The target is a TonB-dependent receptor from Kordia.

Target sequence: MKKGILYCVTLFLLTACAKKVVRCALIGENMNPKKLQSVVTINENRLIADTTVVNVSGKVLGSYIHDGNDTITDILEYANVAFTNLKTQEVLGTTSKVDGLYNIFIPAATYNIEFQFIGYNRVIIENVKLDTSEIVNLSANLGQGIGKEYFEIRKHRANRELIRKTN

Starting nanobody, numbered sequentially along the chain: QVQLVESGGGSVQAGGSLRLSCAASGYTLNDYSFAWFRQAPGKGDERVAVIFPRFGSTNYADSVKGRFTISQDNAKNTVYLQMNSLKPEDTALYYCASLRQLPIPGIEDNWGQGTQVTVSS

Every structure and every shift in binding described here comes from computation, not experiment.

## Candidate 1

The binder's S98, in CDR3, only grazes target I118. What does S98D do?

Prediction: It is predicted to diminish binding sharply, and the starting design remains the incumbent. The model finds no reliable pose, perhaps because a charge is costly to bury beside a hydrophobic isoleucine.

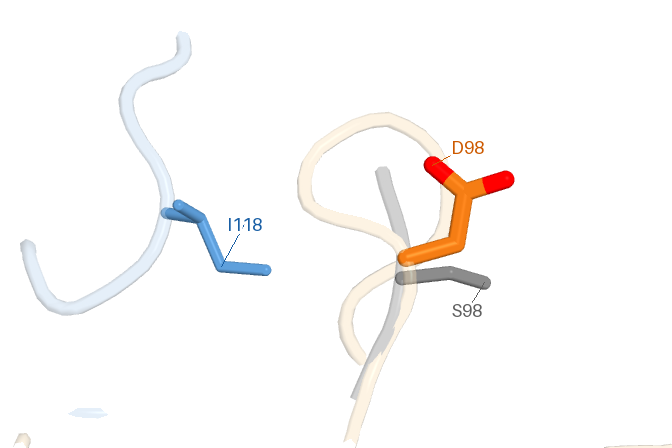
S98D laid onto the earlier pose near target I118, with the old side chain gray, the new one orange and the target blue. Only one of the repeated predictions is pictured each time, with dashes for its possible hydrogen bonds; some don't hold up in repeat predictions, and the text doesn't count them.

## Candidate 2

In CDR1, S33 brushes target I118. In CDR3, the R100 backbone hydrogen-bonds to target N80, and I107 skims target A82, E114, Q116 and R122. How does S33T+R100S+I107Y fare?

Prediction: Modelled binding is about level, so the incumbent stays. S100 keeps the backbone bond, which needs no arginine side chain. Y107 rests against target Q116 and R122, while binder V50 leaves target I118, possibly offsetting that gain.

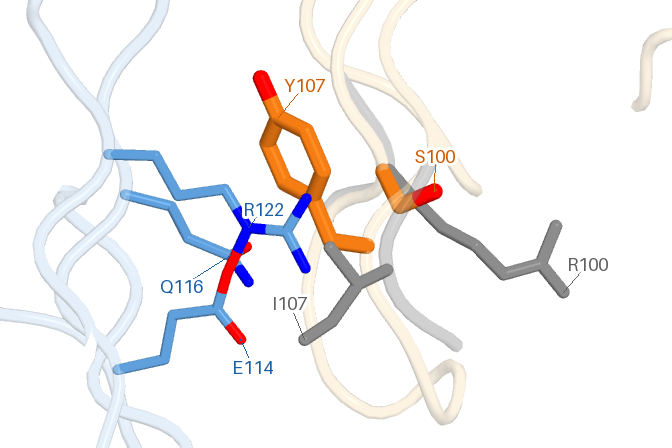
I107Y and R100S with target E114, Q116 and R122, the old binder laid onto the new pose.

## Candidate 3

Binder S33 lightly touches target I118, and I104 in CDR3 has no steady partner. What follows from S33A+I104V?

Prediction: The pair is predicted to boost binding and becomes the incumbent. The pose shifts: V104 meets target V91 and forms a backbone hydrogen bond to target Q116. The binder's G106 backbone bonds to target E114, and its P103 settles against target N80 and T94, although its F37 and V50 leave target I118. The smaller valine may let CDR3 seat better, but neither mutation is tested alone.

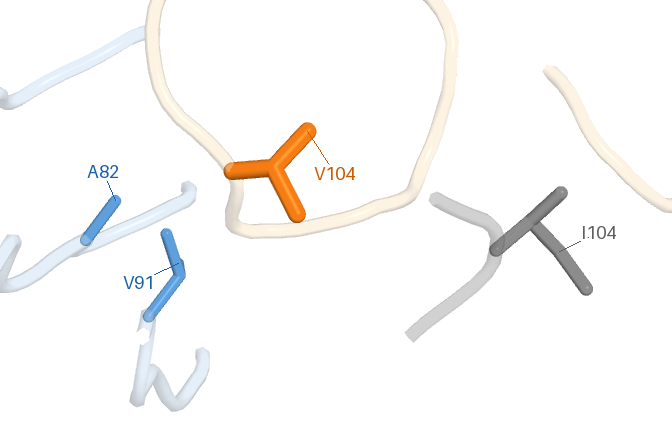
I104V with target A82 and V91, the old binder laid onto the new pose.

## Candidate 4

In CDR3, L99 lies against target Q116, F117 and I118, while D109 now just grazes target I146. Where does L99Y+D109G land?

Prediction: It comes out far behind in the prediction. Y99 hydrogen-bonds to target Q116 but loses F117, G109 has no steady contact, and binder P103, V104 and G106 each lose an interaction. A bulky ring and a flexible glycine may together unsettle the loop.

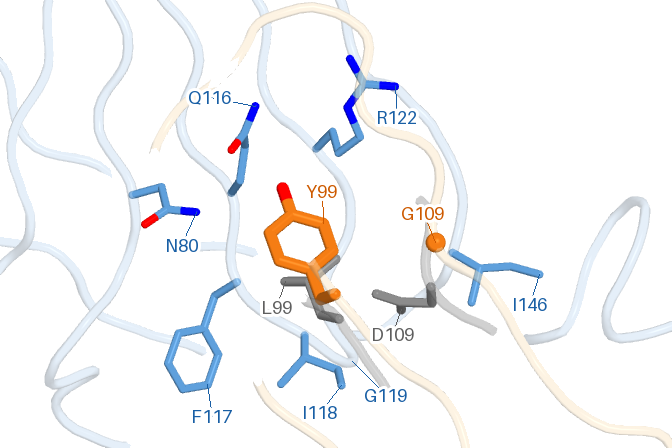
L99Y and D109G with target Q116, F117, I118, R122 and I146.

## Candidate 5

Binder S98 brushes target I118, and Q101 in CDR3 hydrogen-bonds to the backbone of target Y78. What is the effect of S98H+Q101H?

Prediction: This candidate is far less likely to bind, by the model, and has no dependable pose. Histidine might crowd position 98 or miss glutamine's bond; the two effects cannot be separated.

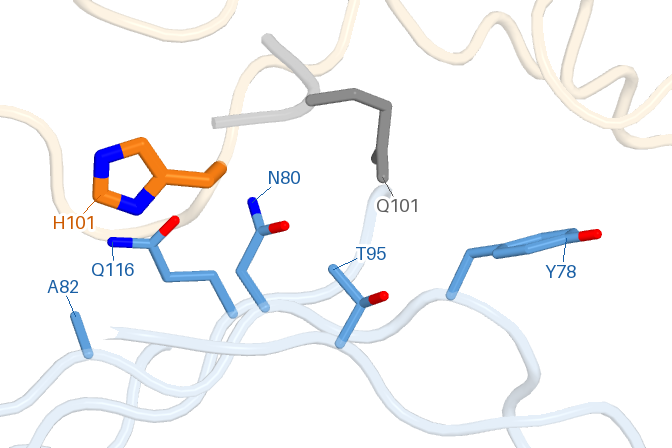
Q101H laid onto the earlier pose, with target Y78, N80 and Q116.

## Candidate 6

In CDR3, A97 grazes target I118, V104 contacts target V91 and Q116, and the G106 backbone bonds to target E114. How does A97Y+V104Y+G106Y compare?

Prediction: The three tyrosines are predicted to diminish binding greatly. Y97 presses on target I118, but the pose shifts, Y104 and Y106 find no steady partners, and binder P103 loses its packing. The loop probably cannot seat so much bulk.

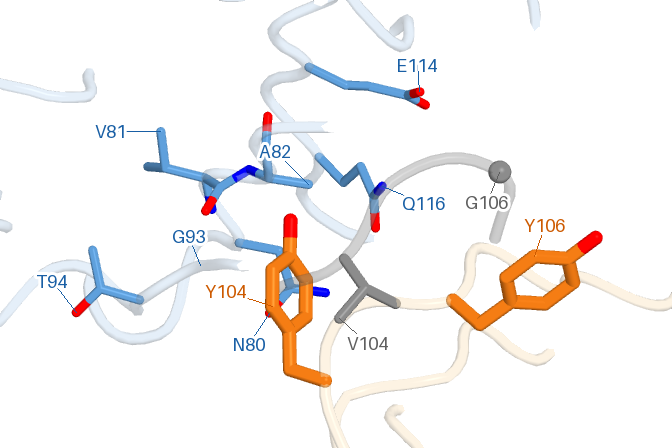
V104Y and G106Y with target N80, E114 and Q116, the old binder laid onto the new pose.

## Candidate 7

Binder A97 brushes target I118, and L102 skims target N80 and Q116. Binder I107 rests on target Q116, with a backbone bond to target R122. What about A97L+L102I+I107V?

Prediction: It comes out ahead in the prediction, and all three mutations carry forward. L97 packs against target I118, the I102 backbone bonds to target N80, and V107 keeps both interactions. Binder D109 gains target I146, while V104 loses target V91. Better hydrophobic filling is plausible, though the credit is shared.

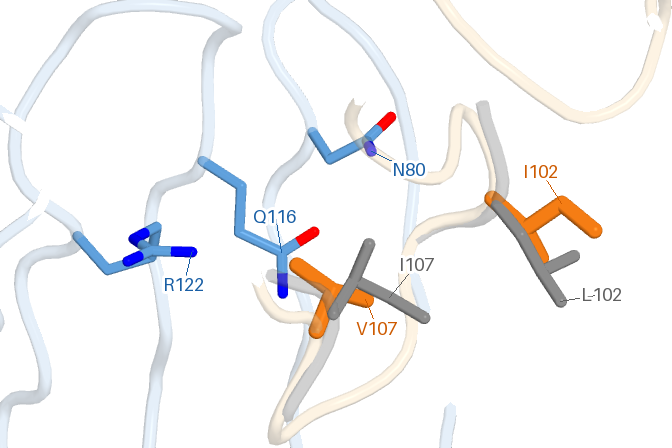
I107V and L102I with target N80, Q116 and R122.

## Candidate 8

Binder L97 now sits against target I118. What does L97E change?

Prediction: The model makes it less likely to bind, so leucine stays. E97 still reaches target I118, but binder D109 loses target I146. A carboxylate probably suits these nonpolar surroundings poorly.

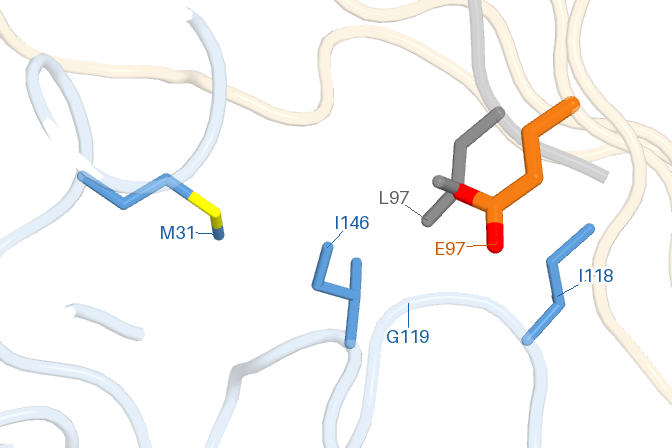
L97E with target M31, I118, G119 and I146.

## Candidate 9

The backbone of binder V104 hydrogen-bonds to target Q116. How does V104T fare?

Prediction: Expected binding is essentially unchanged, and valine is retained. The similarly shaped threonine preserves the bond, which may explain the tie. New packing of binder L97 on target I146 and binder P103 on target A82 brings no clear benefit.

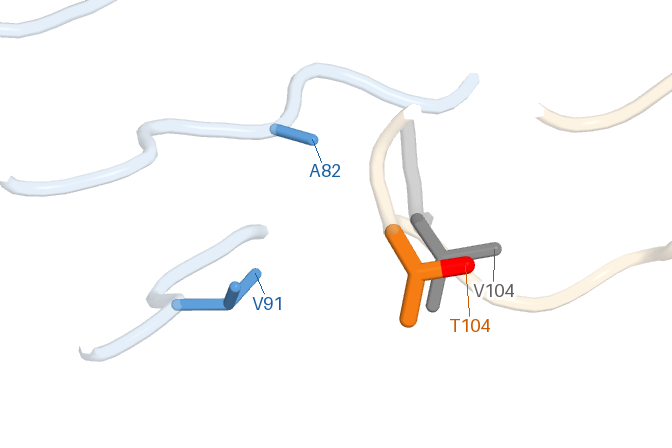
V104T with target A82 and V91.

## Candidate 10

In the incumbent's CDR3, D109 forms a salt bridge with target R122 and lies against target I146. What happens with D109Y?

Prediction: Tyrosine is predicted to boost binding, giving a new incumbent. Y109 hydrogen-bonds to the target backbone at F117, G119 and Y120, and packs against target I118, G119, R122 and I146. Binder framework L93 also reaches target R23. A ring tipped with a hydroxyl apparently more than repays the lost salt bridge.

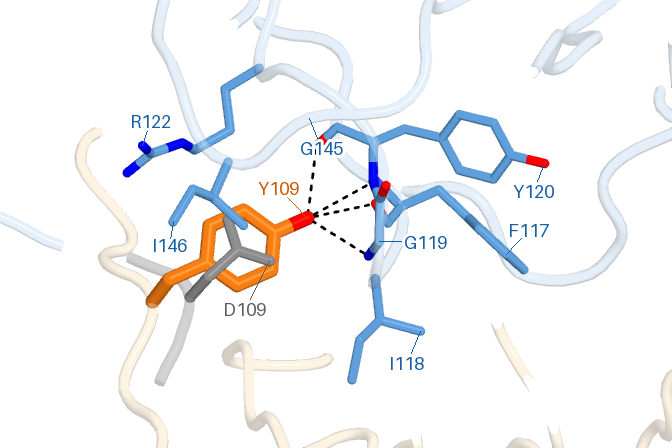
D109Y with target F117, I118, G119, Y120, R122 and I146.

## Candidate 11

Binder G106 bonds through its backbone to target E114. What does G106N do?

Prediction: The two designs finish about even in the model, and glycine stays. N106 keeps the bond, so glycine appears dispensable for it. Added contacts from binder F52 to target I118 and binder L93 to target I27 make no evident difference.

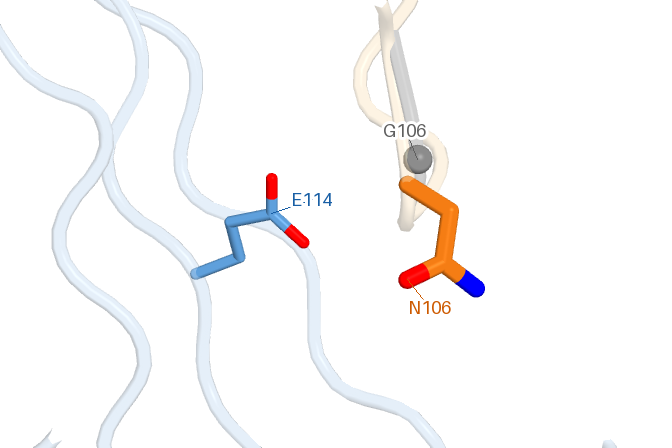
G106N with target E114.

## Candidate 12

F34 in CDR1 grazes target I118, binder I102 now only skims target N80 and Q116, and Y109 bonds to the target backbone around G119. Where does F34W+I102L+Y109W land?

Prediction: It falls far behind in the prediction. W34 and L102 remain marginal contacts, while W109 lies against target N121, R122 and I146 without tyrosine's hydrogen bonds. Their loss is the likeliest cause, although the other mutations may contribute.

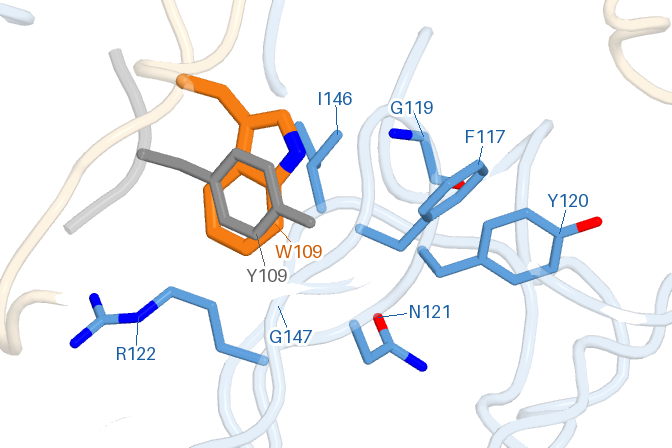
Y109W with target F117, G119, Y120, N121, R122 and I146.

## Candidate 13

F55 in CDR2 rests on target Y78, and binder I102 brushes target N80 and Q116. Binder V107 packs against target Q116 and R122, its backbone bonding to the latter. What follows from F55Y+I102E+V107S?

Prediction: Computed binding holds about steady, and the incumbent stands. Y55 keeps target Y78, the E102 backbone bonds to target N80, and S107 hydrogen-bonds to target Q116 while retaining its backbone bond. Polar contacts may compensate for lost packing.

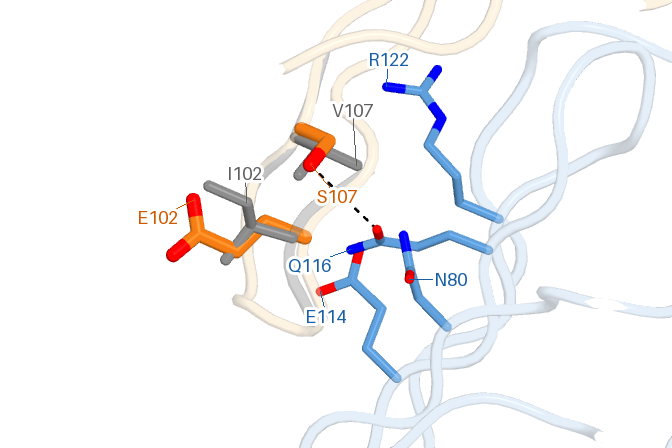
V107S and I102E with target N80, E114, Q116 and R122.

## Candidate 14

Binder Y109 engages the target's F117–Y120 loop, R122 and I146. How does Y109A compare?

Prediction: By the model, it is much less likely to bind. A109 makes no lasting contact, and this lone mutation suggests that the interface leans heavily on tyrosine's packing and hydrogen bonds.

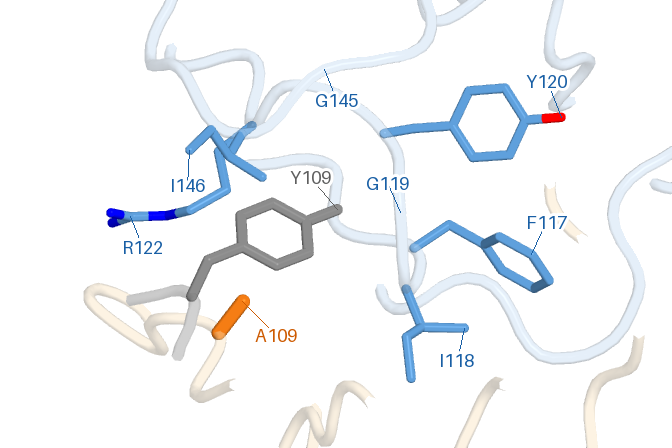
Y109A with target F117, I118, G119, Y120, R122 and I146.

## Candidate 15

Binder F55 touches target Y78, P103 lies on target N80, G93 and T94, and Y109 bonds to the target's F117–Y120 loop. What is the effect of F55L+P103S+Y109L?

Prediction: The combination is predicted to diminish binding severely, leaving no trustworthy pose to inspect. Removing two aromatic rings and a rigid proline may cost both packing and loop shape, but no single mutation can be blamed.

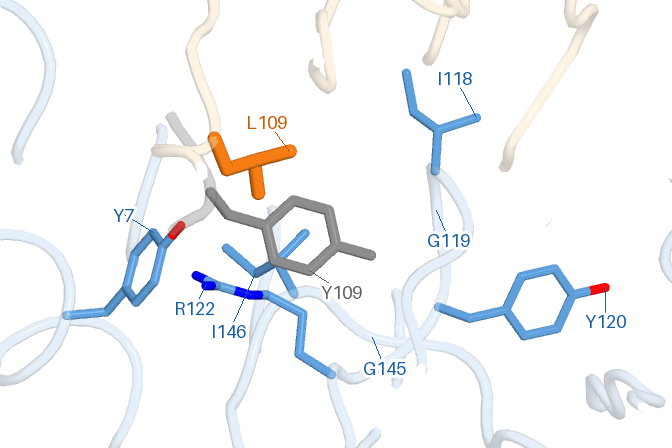
Y109L with target I118, G119, Y120, R122 and I146.

## Candidate 16

Binder F55 sits against target Y78. What does F55Y do alone?

Prediction: Modelled binding is much the same, so phenylalanine stays. Y55 keeps the contact, suggesting that either ring serves, while binder L93 loses target R23.

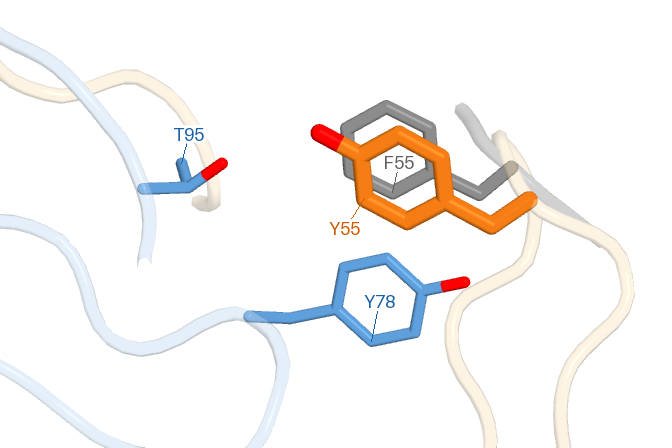
F55Y with target Y78 and T95.

## What the target wants

The best design carries S33A+A97L+L102I+I104V+I107V+D109Y. It comes out far ahead of the start in the prediction, with a confidently modelled interface.

Final sequence: QVQLVESGGGSVQAGGSLRLSCAASGYTLNDYAFAWFRQAPGKGDERVAVIFPRFGSTNYADSVKGRFTISQDNAKNTVYLQMNSLKPEDTALYYCLSLRQIPVPGVEYNWGQGTQVTVSS

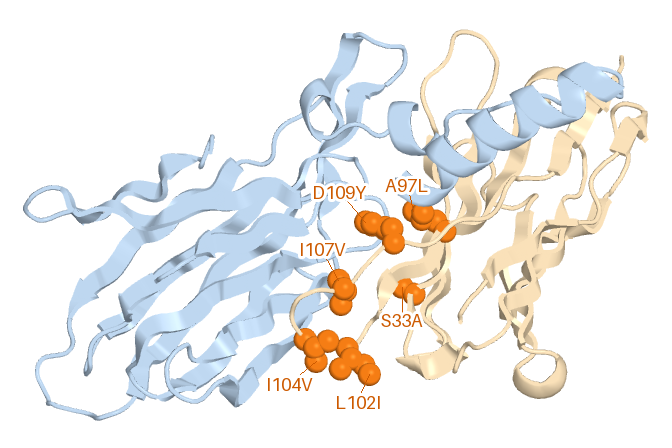
The final complex, with the target pale blue, the binder pale orange and side chains that differ from the start as orange spheres.

The predictions favor a CDR3 with tyrosine at 109, packing against the target's F117–Y120 loop and bonding to its backbone. They favor leucines at 97 and 99 near target F117, I118 and I146, and keeping Q101 and P103 beside target N80. Binder positions 104, 106 and 107 make backbone bonds to target Q116, E114 and R122, and accept compact side chains, even polar ones. In CDR2, either phenylalanine or tyrosine at 55 suits target Y78.

The predictions disfavor acidic residues at binder positions 97 and 98, and alanine at 109. Tyrosines at 104 and 106, and tryptophan or leucine at 109, also look risky, though they appear only alongside other mutations.